The target was a secreted protein from Puccinia, possibly a single domain of it.

Target sequence: MQFLGISKGSLVVSMYLIVACTANTPYFECSTYPYCVTKDISVSPMKYNFLWATPTLATDTWTCNGALLHACCVHPTGFLNARKHKRPLILDSNQFYNTFQCTEV

Starting binder, a nanobody numbered sequentially along its chain: EVQLVESGGGLVQPGGSLRLSCTASGMIFSRKIMGWYRQAPGNQRELAATISRSGITGYADSVKGRFTISRDKNTVYLQMNSLKPEDTAVYYCHLDDLTERDPDSGYWGQGTQVTVSS

Predicted starting complex, target first:
Amino acid sequence: MQFLGISKGSLVVSMYLIVACTANTPYFECSTYPYCVTKDISVSPMKYNFLWATPTLATDTWTCNGALLHACCVHPTGFLNARKHKRPLILDSNQFYNTFQCTEV
Amino acid sequence: EVQLVESGGGLVQPGGSLRLSCTASGMIFSRKIMGWYRQAPGNQRELAATISRSGITGYADSVKGRFTISRDKNTVYLQMNSLKPEDTAVYYCHLDDLTERDPDSGYWGQGTQVTVSS
């Protein structure tokens, strides 16, 4: 394969970085209530901390910063109310899976 | 400006039925979830039912099996069967705009009174 000067080296690295960024960018589909979450496995029962999901240009498609987990919930979790009152929303596993019918996607 | 117009509330005997409707109008771009919340006197507003743009429904435990939510484009319906006095409340139509990072985002109707009494 021929290397073009700065453009070849930069192009290959840029193509890898672009592909790696898009391949590793955590996009997910959710037609209900989307969230980004972290898990706290240091406590029992395990807890999910809820964060904003960022919308994309595509309908029902979302992304999270970094290595945050993706959640899609059938029921609203009270997240907006918690944010309005400047409180974190933290759910345990029973609330996550059963009460609000959330899944990791 | 987005407007939500509710109708169908009223007085009904226990065991009766009502059908609420809500039509969303105005500049509505990419609406995700519509639904019904209710508020009895002295209580906080609570979820009754939701429906996504794709037709996925959610119900509060207190109404499961008695209420059915459905949607036709920008109109959402709530069929309420086997009504109980505990269902007495103001019912609010809600349109949830999940693309906003504002806790006060979304749109509410003015509410329609449902009274279940003999």

All structures and outcomes here were computed rather than measured, so any statement about binding is a prediction.

## Round 1: positions 52 and 100

The starting nanobody, the first template, received p.Ser52Gly in CDR2 and p.Glu100Met in CDR3. It had no reliable pose on the target, so neither original residue had known partners. The variant ranked worse. It too lacked a dependable pose, leaving no contacts to explain the drop.

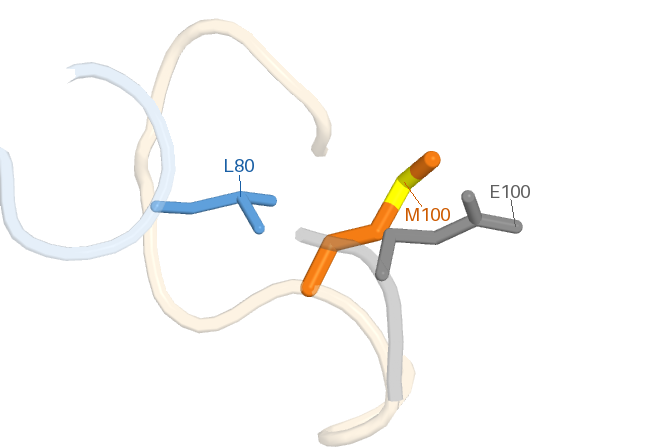
The p.Glu100Met site near target Leu80, with the old binder laid onto the new pose, the old side chain gray, the new one orange and target residues blue. Only one of the repeated predictions is pictured each time, with dashes for its possible hydrogen bonds; the description keeps to bonds found in a majority of the models.

## Round 2: positions 52 and 99

Next came p.Ser52Asn with p.Thr99Val in CDR3, again at residues without established contacts. This pair underperformed the template in silico. One mutation enlarged a small polar side chain and the other swapped a hydroxyl for a methyl, but with placement still uncertain, neither could be blamed.

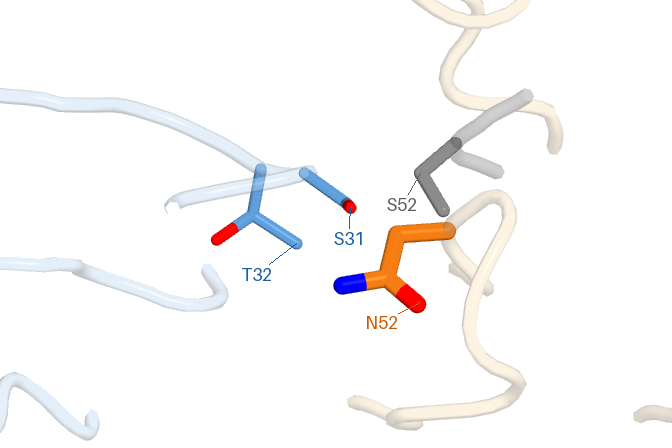
The p.Ser52Asn mutation with target Ser31 and Thr32.

## Round 3: positions 52 and 59

Two CDR2 residues with no assigned partners were enlarged by p.Ser52Arg and p.Tyr59Trp. The result ranked below the template, and no convincing pose emerged. Three different replacements of Ser52 had now accompanied a decline, hinting that serine suited the position, although none was tested alone.

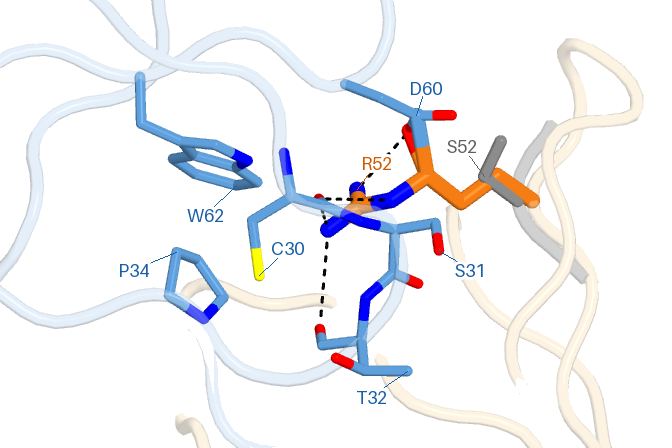
The p.Ser52Arg site with target Cys30, Ser31, Thr32, Pro34, Asp60 and Trp62, the old binder laid onto the new pose.

## Round 4: positions 33 and 53

The mutations p.Ile33Glu in CDR1 and p.Arg53Glu in CDR2 replaced a hydrophobic and a basic residue, neither with known contacts. Adding these acids made the design rank worse. Carboxylates are costly to bury without a partner, but the unsettled pose could not show whether that mattered here.

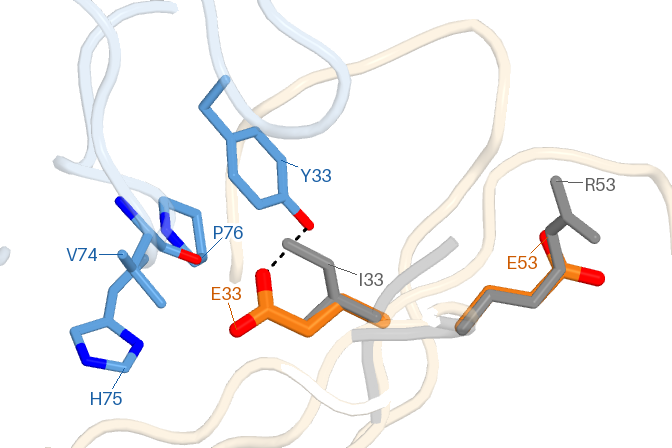
The p.Ile33Glu and p.Arg53Glu sites with target Tyr33, Val74, His75 and Pro76, the old binder laid onto the new pose.

## Round 5: position 98

In CDR3, p.Leu98Ile exchanged a leucine with no defined partners for its isomer. The variant ranked about level with the template, which was retained. Moving the side chain's branch point preserved size and hydrophobicity, and the pose remained unresolved.

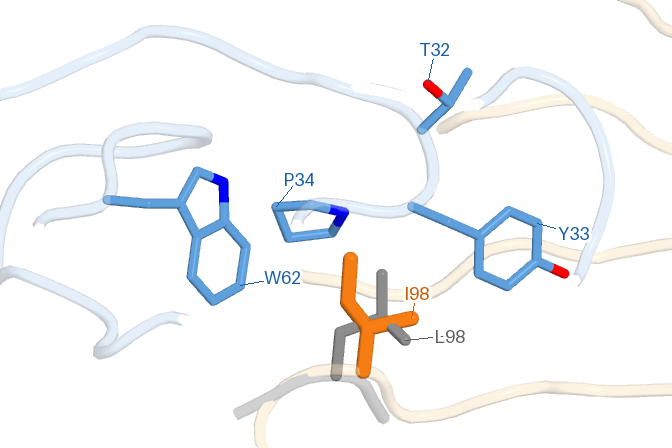
The p.Leu98Ile mutation with target Thr32, Tyr33, Pro34 and Trp62.

## Round 6: position 50

The single mutation p.Thr50Val altered a CDR2 residue whose contacts were likewise unknown. It outperformed the template in silico and was carried forward.

The nanobody now had a credible pose, with Val50 grazing target Tyr33, Val74 and Pro76. Valine has nearly the shape of threonine but lacks its hydroxyl. Beside these largely nonpolar residues, removing a group that needs a hydrogen-bond partner plausibly made burial easier, even though direct contact was light.

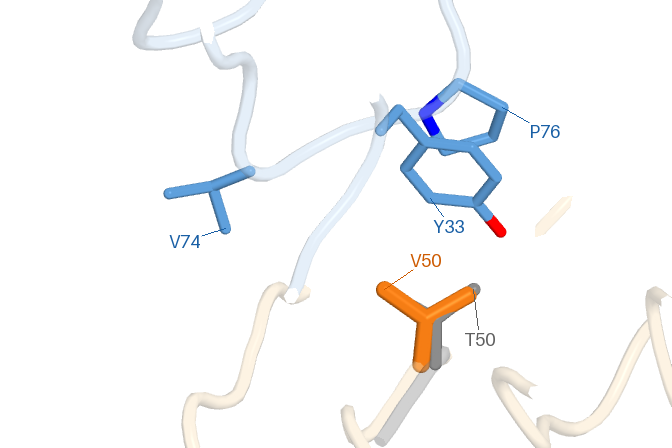
The p.Thr50Val mutation with target Tyr33, Val74 and Pro76.

## Round 7: positions 56 and 104

The Val50 template received p.Ile56Phe and p.Asp104Gly. In CDR2, Ile56 had rested against target Thr32, while Asp104 in CDR3 had formed a salt bridge with Lys84 on a target helix. The variant ranked far worse and could no longer be placed reliably. Glycine could not supply the charge pair, and phenylalanine may have been too bulky, but the two effects were inseparable.

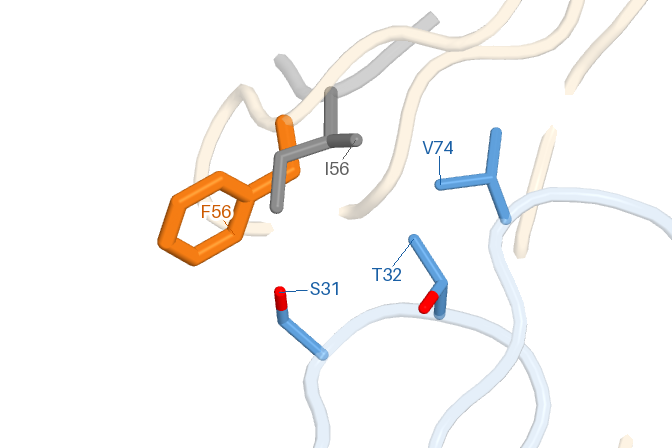
The p.Ile56Phe mutation with target Ser31, Thr32 and Val74.

## Round 8: positions 56 and 103

Here p.Ile56Gln accompanied p.Pro103Asp. Ile56 had lain against target Thr32, and Pro103 in CDR3 against target Arg83 and Lys84. In silico, the pair underperformed by a wide margin and left the pose uncertain. An acid beside two basic residues looks attractive, but proline offers a nonpolar surface and restrains its loop. Losing those properties, or the isoleucine's fit, may have outweighed any attraction.

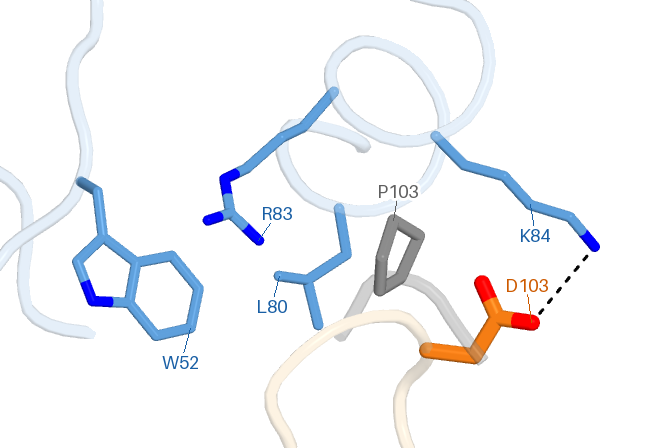
The p.Pro103Asp mutation with target Trp52, Leu80, Arg83 and Lys84.

## Round 9: positions 52 and 53

The mutation p.Ser52Asn returned, now with p.Arg53Ile. The binder's Ser52 had nestled against target Ser31 and Thr32, and Arg53 had brushed target Ser31 and Thr59. The ranking fell sharply, and no trustworthy pose remained. A close fit around serine might exclude larger residues while glycine would leave a gap, consistent with the earlier rounds. Losing the arginine could also have contributed.

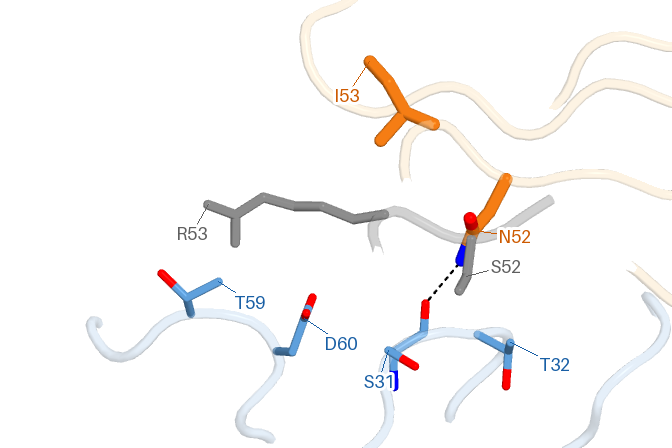
The p.Ser52Asn and p.Arg53Ile mutations with target Ser31, Thr32, Thr59 and Asp60.

## Round 10: positions 54 and 99

Two side chains were shortened by p.Ser54Gly and p.Thr99Ser. Ser54 in CDR2 had hydrogen-bonded to target Ser31, and the binder's Thr99 had lightly contacted target Pro55. This design ranked worse, with no secure placement. Each mutation removed atoms from the interface without offering a replacement interaction, a possible cause of the decline.

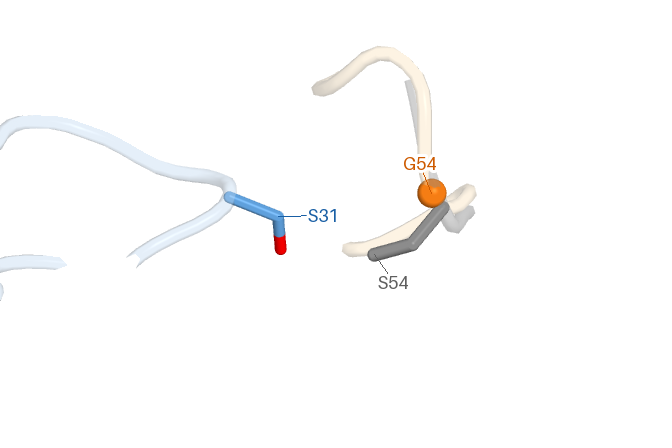
The p.Ser54Gly mutation with target Ser31.

## Round 11: positions 31 and 104

This round combined p.Arg31Asn with p.Asp104Glu. Arg31 in CDR1 had packed against target Pro55 and Trp62 and hydrogen-bonded to the backbone of target Thr56 and Ala58. Asp104 had paired with target Lys84. The variant underperformed in silico and lost its defined pose. Asparagine probably lacked the reach to combine arginine's packing and hydrogen bonding. Glutamate kept the negative charge, though its extra length may have mattered too.

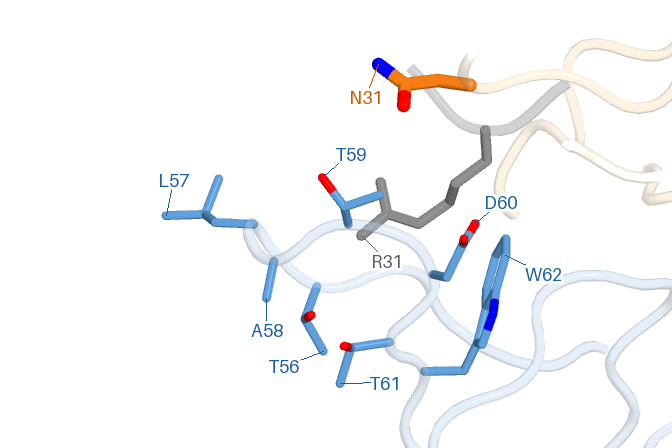
The p.Arg31Asn site with target Thr56, Leu57, Ala58, Thr59, Asp60, Thr61 and Trp62, the variant laid onto the earlier design's pose.

## Round 12: position 58

On its own, p.Gly58Asp added a side chain where CDR2 had just skimmed target Val74 and His75. It ranked far worse, and the pose became unreliable. Because nothing else changed, the loss belonged to this mutation. Glycine likely allowed a close approach, or a backbone conformation, that a larger, charged residue could not accommodate.

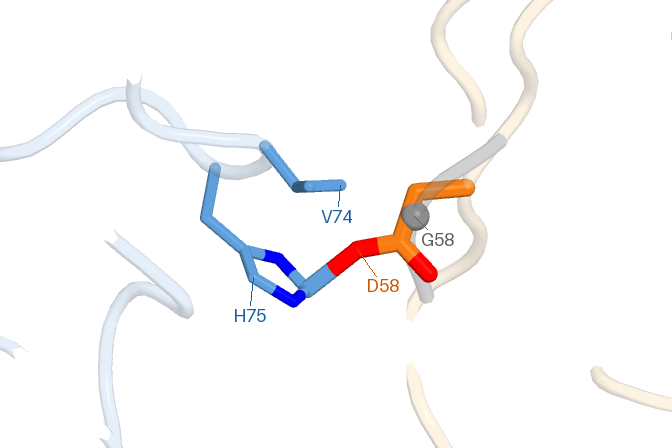
The p.Gly58Asp mutation with target Val74 and His75.

## Round 13: positions 96 and 99

CDR3 received p.Asp96Gly and p.Thr99Arg. Asp96 had made marginal contact with target Tyr33 and Leu80, as had Thr99 with target Pro55. The combination ranked much worse than the template and yielded no dependable pose. Glycine might have left a hollow or loosened the loop, while arginine might have crowded the target's proline.

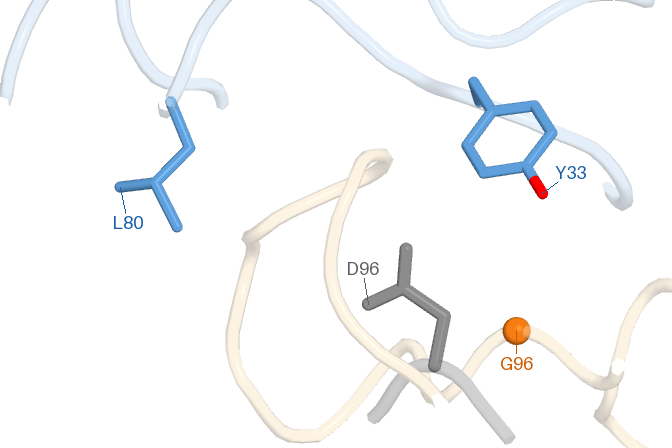
The p.Asp96Gly mutation with target Tyr33 and Leu80.

## Round 14: positions 31 and 54

The mutations were p.Arg31Tyr and p.Ser54Arg. The binder's Arg31 had engaged target Pro55, Trp62 and the backbone of Thr56 and Ala58, while its Ser54 had hydrogen-bonded to target Ser31. Together they underperformed in silico, leaving placement in doubt. Like asparagine, tyrosine could not reproduce arginine's spread of hydrogen-bond donors. That was a plausible cause, though the change at position 54 was not isolated.

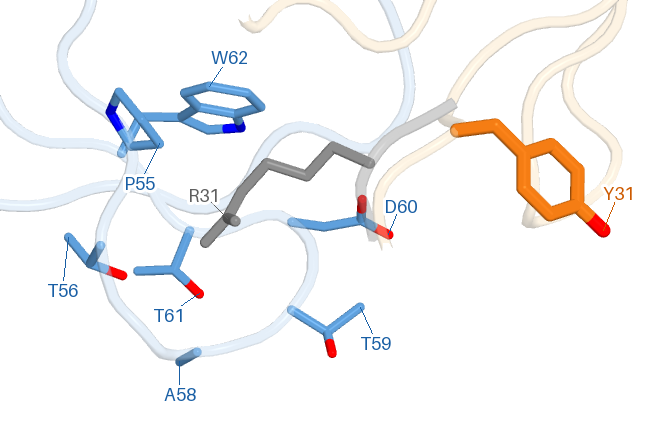
The p.Arg31Tyr site with target Pro55, Thr56, Ala58, Thr59, Asp60, Thr61 and Trp62, the variant laid onto the earlier design's pose.

## Round 15: positions 59 and 96

Next, p.Tyr59Pro was paired with p.Asp96Phe. The binder's Tyr59 had only brushed target His75, and Asp96 had sat at the fringe of target Tyr33 and Leu80. The variant ranked far better, and both mutations entered the template.

Phe96 packed against Leu80 on the target helix, and the backbones of Pro59 and Gly58 hydrogen-bonded to target His75. The binder's Arg53 and Leu98 gained packing against target Thr59 and Thr32, respectively. In exchange, Leu47 lost its packing against target Pro76, Pro103 its packing against target Arg83, and Arg101 its hydrogen bond to target Thr54.

An aromatic ring probably suited the target's leucine better than either a carboxylate or glycine. Proline may have held the backbone in a useful shape, which tyrosine and tryptophan would not enforce. Neither mutation could be credited alone.

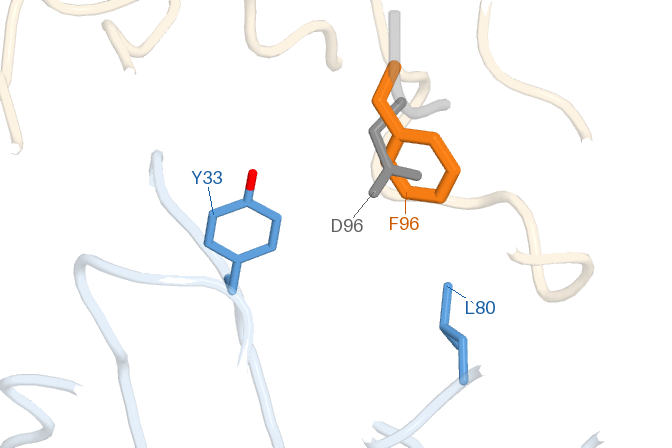
The p.Asp96Phe mutation with target Tyr33 and Leu80.

## Round 16: positions 32 and 54

The updated template received p.Lys32Tyr in CDR1 and p.Ser54Arg. Lys32 had lacked a persistent target contact, whereas Ser54 had hydrogen-bonded to target Ser31. This pair outperformed the template in silico and was kept.

The binder's Arg54 lay against target Ser31 and formed a salt bridge with target Asp60, while its Tyr32 just reached target Ser31. Arg31 gained a hydrogen bond to the backbone of target Thr61, and Arg53 lost its packing against target Thr59. The new charge pair may have helped, but Tyr32 could have shared the credit. The same Arg54 had appeared in round 14, suggesting that any benefit depended on retaining Arg31 or on the intervening changes.

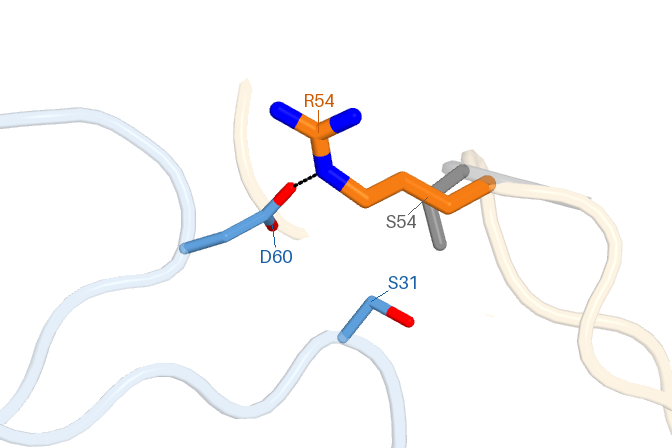
The p.Ser54Arg mutation with target Ser31 and Asp60.

## Round 17: positions 98 and 100

In CDR3, p.Leu98Phe was combined with p.Glu100Lys. Leu98 had packed against target Thr32, Tyr33 and Trp62, and Glu100 had grazed target Leu80. The design ranked far worse and was set aside.

Phe98 contacted target Tyr33, Pro34, Tyr35, Trp52 and Trp62, while Lys100 found no lasting partner. Val50 gained packing against target Tyr33, and Pro103 shifted from target Asn81 toward Trp52 and Arg83. However, Gly58 lost its hydrogen bond to target His75, and Asp104 its salt bridge with target Lys84. Unlike the similarly sized isoleucine, the ring may have displaced the binder, though the charge reversal could also have been responsible. Broader packing did not guarantee a better design.

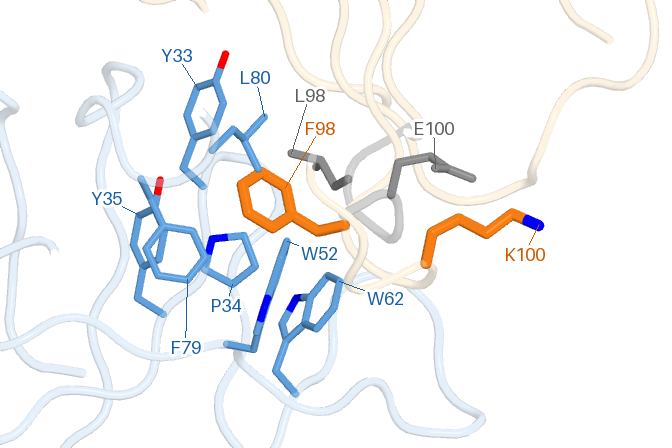
The p.Leu98Phe and p.Glu100Lys mutations with target Tyr33, Pro34, Tyr35, Trp52, Trp62, Phe79 and Leu80.

## What the predictions favored

The best design came from round 16 and carried p.Lys32Tyr, p.Thr50Val, p.Ser54Arg, p.Tyr59Pro and p.Asp96Phe. It ranked far better than the starting nanobody and had a confidently predicted interface.

Final binder sequence: EVQLVESGGGLVQPGGSLRLSCTASGMIFSRYIMGWYRQAPGNQRELAAVISRRGITGPADSVKGRFTISRDKNTVYLQMNSLKPEDTAVYYCHLFDLTERDPDSGYWGQGTQVTVSS

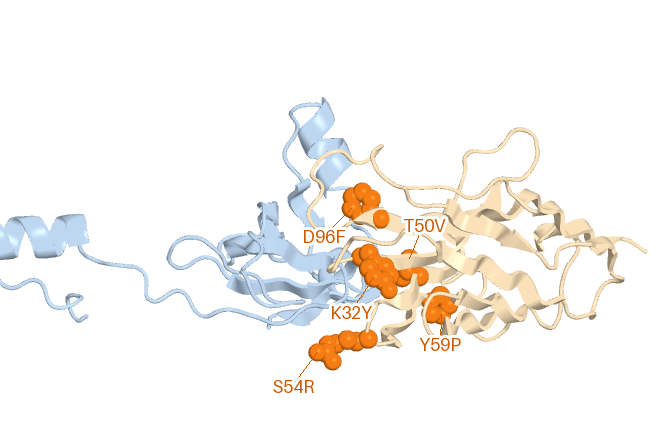
The whole final complex, with the target pale blue, the binder pale orange and side chains that differ from the start as orange spheres.

The predictions favored a nonpolar center. The binder's Ile33 and Leu98 covered target Thr32 and Tyr33, Ile56 met Thr32, and Val50 was preferred to threonine. Binder Phe96 and Pro103 lay against target Leu80, Thr99 against target Pro55 and Trp62, and Arg101 against target Trp52.

Around that center, they favored well-placed polar groups: binder Arg31 for the backbone of the target's Thr56 to Thr61 loop, Arg53 and Arg54 for target Asp60, and Asp104 for target Lys84. Close approaches suited compact residues, with binder Ser52 at target Ser31 and the Gly58 and Pro59 backbone at target His75.

The clearest change to avoid was aspartate at binder position 58. On evidence from paired mutations, the predictions also discouraged replacing Arg31, Ser52, Ile56, Thr99, Pro103 or Asp104, and enlarging Leu98 while reversing the charge at position 100.